Student: The target is the ribonuclease P protein component from Coriobacteriia: MQTIKSHQDFERVFTQGKRLNHPLIRMVICDCVSEGDPARVAFAAAKRLGNAVVRNRSKRVLREAARSCQLPIEGREIILFATPRTRSASPEEMREALQTLLRRARVAAPSARS

The starting antibody Fv, with heavy (HC) and light (LC) chains each numbered sequentially, is: VH: QVQLQESGAEVMKPGASVKISCKATGYTFTDYKIEWMKQRPGGGLEYIGEIDPKDGFTYYNEKFKGKATFTADTSSNTAYMQLSSLTSEDSAVYYCARFINIIDYWGQGTTLTVSS VL: DIELTQSPATLSVTPGDSVSLSCRASQSVRIGVHWYQQKSHEPPRLLIKYAKTLESGIPSRFSGSGSGTDFTLSINSVETEDFGMYFCGQDWDYPITFGGGTKLEIK

Folding the sequences together gives this model.
Amino acid sequence: MQTIKSHQDFERVFTQGKRLNHPLIRMVICDCVSEGDPARVAFAAAKRLGNAVVRNRSKRVLREAARSCQLPIEGREIILFATPRTRSASPEEMREALQTLLRRARVAAPSARS
Amino acid sequence: QVQLQESGAEVMKPGASVKISCKATGYTFTDYKIEWMKQRPGGGLEYIGEIDPKDGFTYYNEKFKGKATFTADTSSNTAYMQLSSLTSEDSAVYYCARFINIIDYWGQGTTLTVSS
Amino acid sequence: DIELTQSPATLSVTPGDSVSLSCRASQSVRIGVHWYQQKSHEPPRLLIKYAKTLESGIPSRFSGSGSGTDFTLSINSVETEDFGMYFCGQDWDYPITFGGGTKLEIK
Repeated sequence: MQTIKSHQDFERVFTQGKRLNHPLIRMVICDCVSEGDPARVAFAAAKRLGNAVVRNRSKRVLREAARSCQLPIEGREIILFATPRTRSASPEEMREALQTLLRRARVAAPSARS
Repeated sequence: QVQLQESGAEVMKPGASVKISCKATGYTFTDYKIEWMKQRPGGGLEYIGEIDPKDGFTYYNEKFKGKATFTADTSSNTAYMQLSSLTSEDSAVYYCARFINIIDYWGQGTTLTVSS
Repeated sequence: DIELTQSPATLSVTPGDSVSLSCRASQSVRIGVHWYQQKSHEPPRLLIKYAKTLESGIPSRFSGSGSGTDFTLSINSVETEDFGMYFCGQDWDYPITFGGGTKLEIK
């Protein structure tokens, strides 16, 4: 899974993307603008969510949800933000949350793995 | 041209309910969330919450849960906020605003006065 | 909730003066701070987005800077139309929050 690695790329997606909320995940989604740009994803947890252990657990939960929904999505850059409820949500709840957000963003459902 | 037109000023008695409307023109209503804010005399702005008109998803600031209720009517491109059990603390100007990744356009505001 | 503290509360100046308004967040909001102007009896108007980007149609005498917790709105050579209230707001984390405002008034 390719990730957004530079500070500048993260901020570009954050400032230009569409933002969608769910109780378990907040999502920012942006079209890739250049030919050959890789589809990428980033995971964020704000400091108010807790100490480093809590934040790292929340990011791990987000990564698992992204994997189960086959992120990254071609042509898209996505940031997933944890909420206070992220770290204690079940894998199935997280998968369903992300699927809902992708549908609300008008992105084709990514769950069709053969 | 983007415009958010709110309903007119309201004078209400304590205990009543009021429904404020916010009609959107000049853009695709379902592509943007609608944010609601409260501004009391003295100027401070408070965020009440938001609605996504595409599917009716709502988020409420915990401070306003039970006080405010959001709906949206995509056939008329209008968002609504209902305020219940009014008290004098609800006297304020209420704004709707458009959001996709920032609050970029605000309605003109609806003045609500709650008095006996 | 992330608190935004604006200072000063009031700034009295003569047209032609240059001023800076401060906004401090209780925890990092990265660049997720925006500046709004509100004149008497009007809704807020967006001036600066994402700490430093000037909104279309806003005069270049306005500028913004900062990241993380400390943000500044600067007005170079204040004009009479600039008097009013200035708010910062953050949308990095929910709920969205606003500062208490700085009143820019004529001396």

Tutor: All structures and binding effects here are computed, not measured.

Student: I'm thinking about HC K33M with LC G32W/Y50M. Worth it?

Tutor: Probably not; binding is predicted to fall sharply. Originally, LC Y50 rests against target F14 and T15 and hydrogen-bonds to R19, while the other two residues only graze the target. No reliable pose emerges for the mutant, so the cause is uncertain.

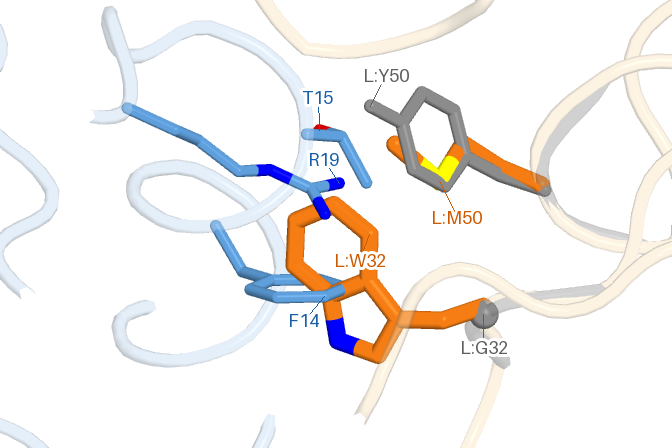
LC G32W/Y50M overlaid on the earlier pose, with old side chains gray, new ones orange, and target F14, T15 and R19 blue. Here and below, any dashes link polar atoms that lie close in one sampled model; the text follows the consensus of the predictions, so the two can differ.

Student: Could LC D93Q boost binding?

Tutor: No, a large drop is predicted. The aspartate forms a salt bridge with target R48, and the mutant cannot be placed with confidence. Glutamine is neutral and longer, so charge and fit may both matter.

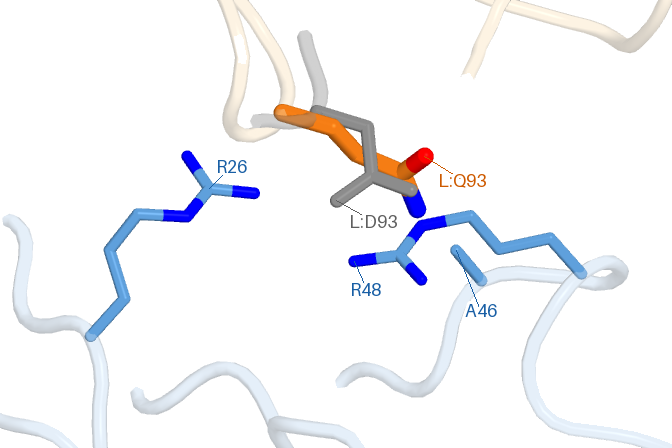
LC D93Q overlaid on the earlier pose, beside target R26, A46 and R48.

Student: Could HC K54E with LC R30M/W92F cost the binder some grip?

Tutor: No, the predicted grip tightens, and this becomes the working design. HC K54E removes a positive charge near target R106, plausibly easing repulsion, though the glutamate makes no stable contact. LC R30M trades a hydrogen bond to target H7 for packing that extends from F10 to E11 and F14. LC W92F keeps target F14 and a backbone hydrogen bond to R26, but loses F10 and F81. This mutant cannot separate their contributions.

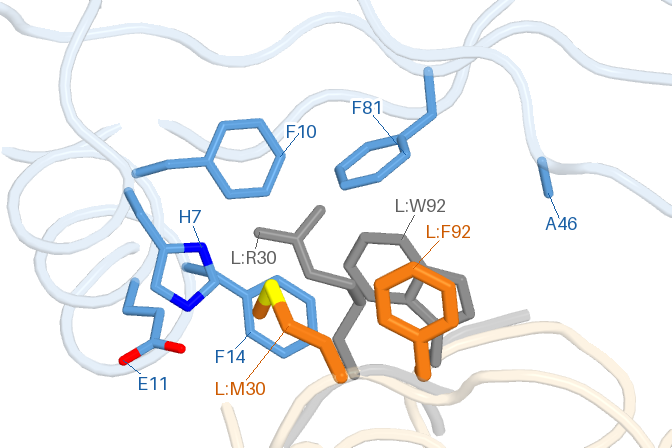
LC R30M/W92F among target H7, F10, E11, F14 and F81.

Student: Does HC D31F/F57Q with LC D91E outperform the working design?

Tutor: No, it is predicted to underperform badly. HC F57 lies against target N21, H22, P23 and R104, LC D91 pairs with target R19, and HC D31 only brushes target K18. Losing the ring or lengthening the acid could hurt, but there is no dependable pose to check.

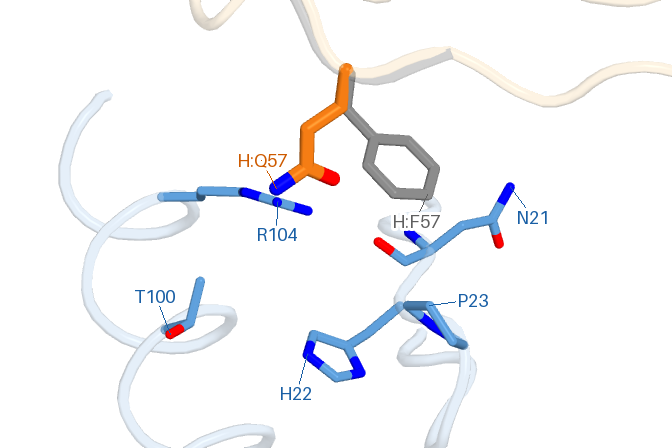
HC F57Q overlaid on the earlier pose, near target N21, H22, P23 and R104.

Student: Is HC D31V with LC Y50H/Y94D worth making?

Tutor: Probably not; weaker binding is expected. HC V31 gains a backbone hydrogen bond to target K18, but LC H50 retains only target T15, losing F14 and R19. LC Y94D gives up packing against target R26 and a backbone hydrogen bond to R48, and its acid pairs with neither arginine.

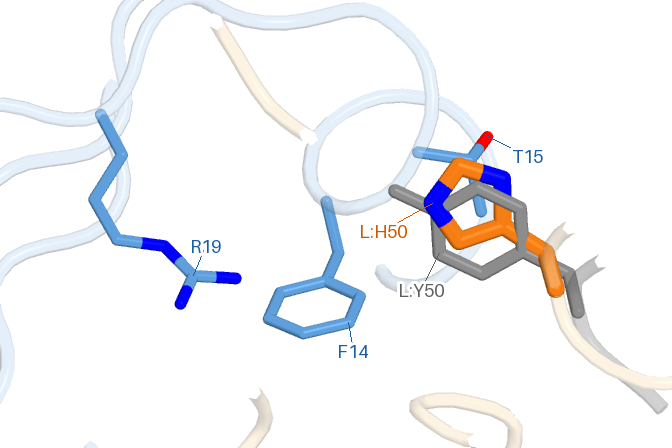
LC Y50H beside target F14, T15 and R19.

Student: Could LC G32A raise affinity?

Tutor: Yes, a gain is predicted, and it joins the working design. Glycine scarcely reaches target F14, whereas alanine sits against it, probably filling a small gap with its methyl group. Elsewhere, HC D31 gains a backbone hydrogen bond to target K18, and HC E54 meets target R104.

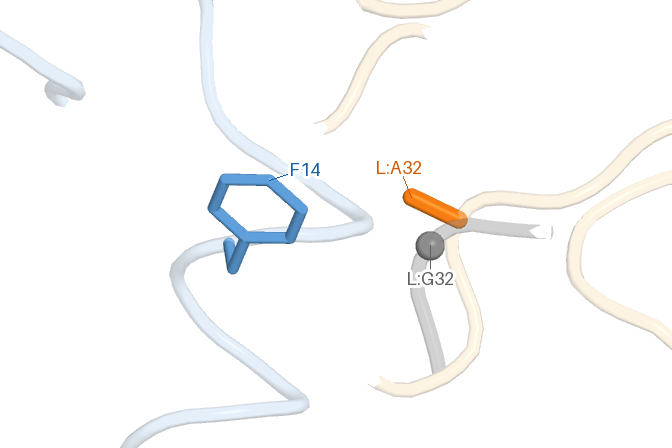
LC G32A beside target F14.

Student: Could LC Y50Q loosen the grip?

Tutor: Yes, the modelled grip loosens. Glutamine keeps contact with target T15 but loses the hydrogen bond to R19. HC N101 also loses its backbone bond to that arginine, although HC D52 gains a salt bridge with target R104. Tyrosine's rigid ring may hold its hydroxyl where glutamine cannot reach.

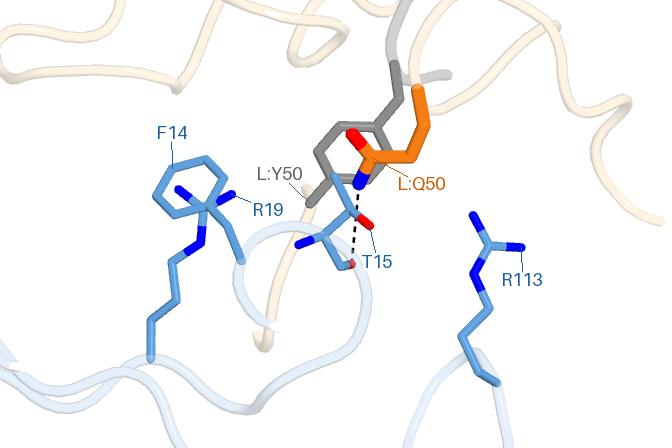
LC Y50Q with target F14, T15 and R19.

Student: Is it fair to say HC K33E/F99A/N101Y beats the working design?

Tutor: No, its predicted binding is far weaker. HC K33 hydrogen-bonds to target R19's backbone, HC F99 leans on that arginine, and HC N101 bonds to the backbone of target T15, Q16 and G17. The mutant has no trustworthy pose, perhaps because so much of this network changes together.

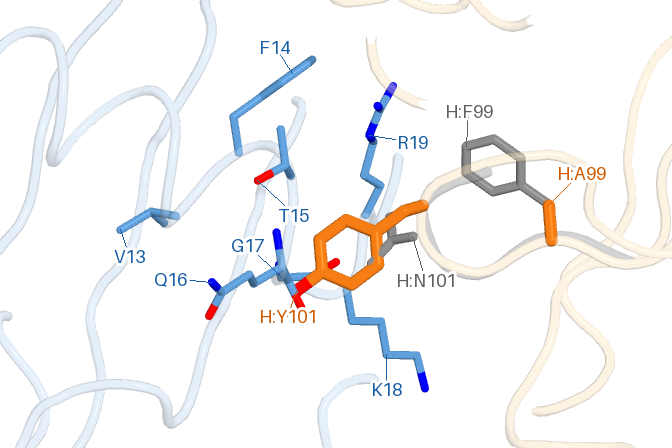
HC F99A/N101Y overlaid on the earlier pose, along target V13 through R19.

Student: What about reverting with LC M30R?

Tutor: Probably not worthwhile; binding is predicted to fall. Methionine covers target F10, E11 and F14, while arginine retains only F10, and the recently gained HC D31 and E54 contacts disappear. This isolates a benefit of methionine, whose flexible, nonpolar chain seems to suit the helix's aromatic face.

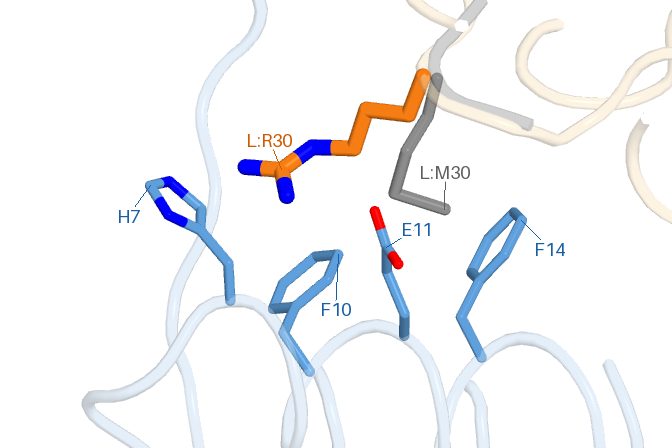
LC M30R near target H7, F10, E11 and F14.

Student: Could HC K33Q/F99Y with LC Y50L strengthen binding?

Tutor: No, a steep loss is expected. All three original residues contact target R19, and leucine cannot supply LC Y50's hydrogen bond. Disrupting that arginine's surroundings is a plausible cause, but the mutant's placement is too uncertain to tell.

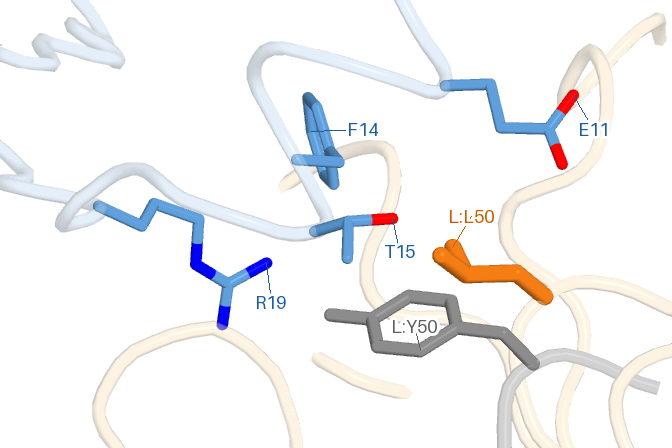
LC Y50L with target E11, F14, T15 and R19.

Student: Could HC K33V/I100W/I102V weaken the hold?

Tutor: No, the computed hold tightens, and all three enter the working design. HC W100 preserves the backbone-to-backbone hydrogen bond with target R19 and extends packing from K18 to G17, as a broad ring might. HC V33 loses lysine's bond to target R19, and HC position 102 has no lasting contact before or after. Elsewhere, HC D52 gains a salt bridge with target R104, while HC N101 exchanges two hydrogen bonds for packing against target R19. No single substitution can take the credit.

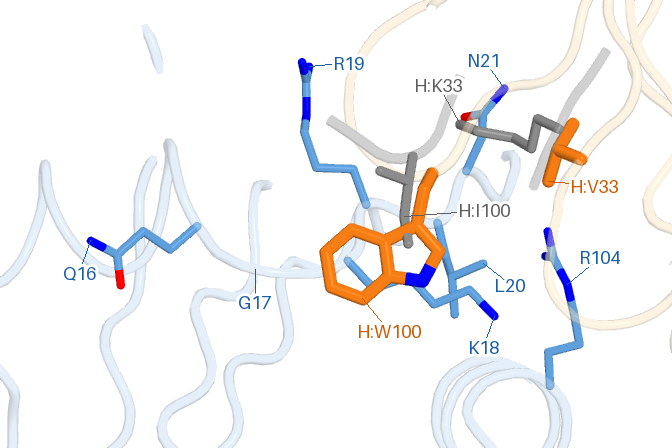
HC K33V/I100W near target G17, K18, R19, L20 and R104.

Student: Does HC D52A with LC D93N/Y94F outperform that design?

Tutor: No, it is predicted to underperform. HC D52A loses the salt bridge with target R104. LC D93N replaces bridges to target R26 and R48 with a hydrogen bond to R48, while LC Y94F preserves packing against target N21 and R26. The lost charges are the likeliest explanation.

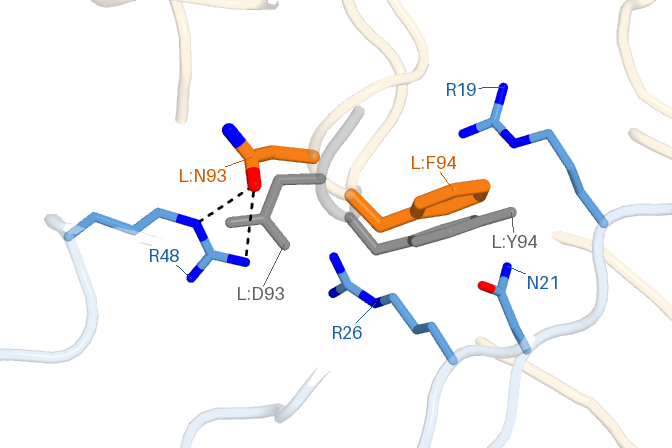
LC D93N/Y94F beside target N21, R26 and R48.

Student: Would HC D55E/F99M with LC Y94R be worthwhile?

Tutor: Probably not; predicted binding falls a long way. HC E55 still touches target R104 but loses the salt bridge, and HC M99 hardly reaches target R19. LC R94 puts a positive charge beside target R26, where repulsion is plausible. The whole pose also shifts, making blame hard to assign.

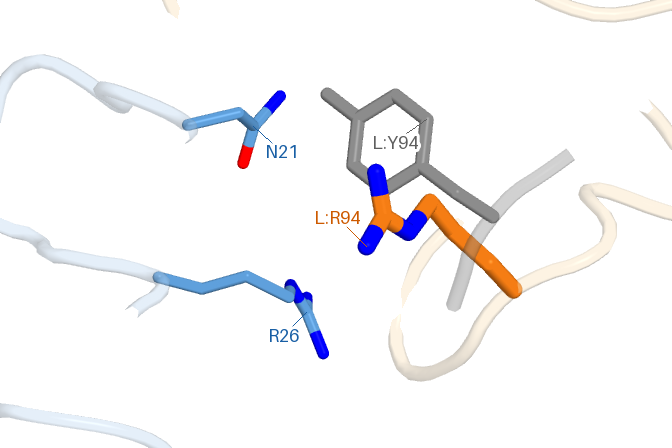
LC Y94R beside target N21 and R26.

Student: Could HC D52W/F99W with LC D91Q improve affinity?

Tutor: No, much lower affinity is predicted. These substitutions remove the acids pairing with target R104 and R19 and add two bulky rings. Lost attraction and crowding are both possible, though no convincing pose is available.

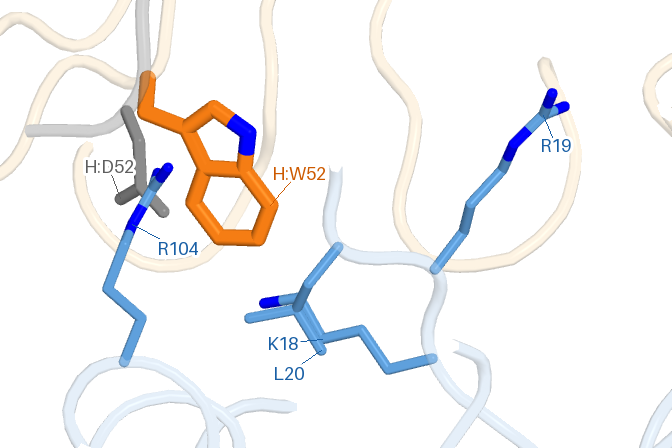
HC D52W with target K18, R19, L20 and R104.

Student: Could HC F99Q with LC A32F/Y50G cost some grip?

Tutor: Yes, a great deal of the predicted grip. LC F32 still meets target F14, but LC G50 loses target F14, T15 and R19, and HC Q99 only skims that arginine. A larger residue at LC position 32 apparently cannot make up for the two missing rings.

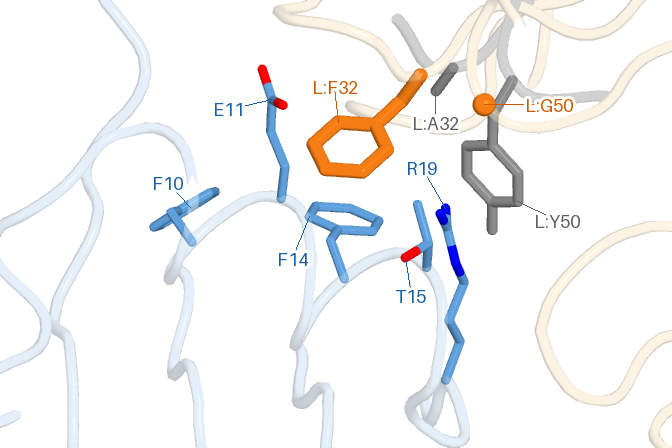
LC A32F/Y50G near target F14, T15 and R19.

Student: Does HC D31Y/F99M/W100K surpass the working design?

Tutor: No, it is expected to bind less well. HC Y31 touches target R106 without the former salt bridge, and HC M99 largely loses target R19. HC K100 keeps the backbone bond to that arginine but loses target G17, and its charge may be unwelcome beside target K18.

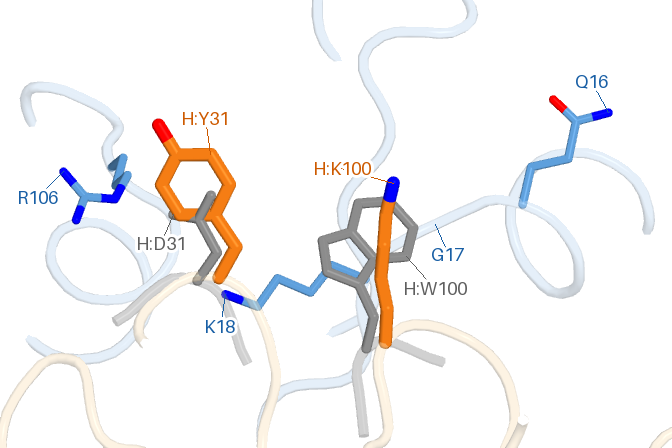
HC D31Y/W100K near target G17, K18 and R106.

Student: Which design is best overall?

Tutor: The one carrying HC K33V/K54E/I100W/I102V and LC R30M/G32A/W92F. It has a confidently modelled interface and is predicted to bind far better than the start: VH: QVQLQESGAEVMKPGASVKISCKATGYTFTDYVIEWMKQRPGGGLEYIGEIDPEDGFTYYNEKFKGKATFTADTSSNTAYMQLSSLTSEDSAVYYCARFWNVIDYWGQGTTLTVSS VL: DIELTQSPATLSVTPGDSVSLSCRASQSVMIAVHWYQQKSHEPPRLLIKYAKTLESGIPSRFSGSGSGTDFTLSINSVETEDFGMYFCGQDFDYPITFGGGTKLEIK

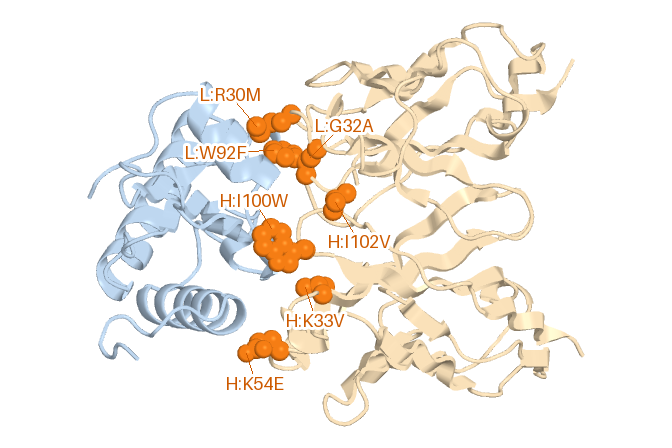
The final complex, with the target pale blue, the binder pale orange and side chains differing from the start as orange spheres.

Student: What does this target want from a binder?

Tutor: The predictions favor acids facing its arginines: LC D91 at target R19, LC D93 at R26 and R48, HC D52 and D55 at R104, and HC D31 and E54 at R106. Of these, only LC D93 is tested alone.

Around target T15 through R19, they favor aromatic rings at LC Y50, HC F99 and HC W100, with HC N101 hydrogen-bonding to the target's backbone. HC F57 and LC Y94 add rings near target N21, and LC F92 meets target A46 and F81. Target F10 and F14 appear to prefer nonpolar partners, flexible at LC M30 and small at LC A32, each supported by a single substitution.

The predictions argue against neutralizing the acids, placing positive charges beside target arginines, and replacing LC Y50 or HC F99, although the latter only ever changes alongside other residues.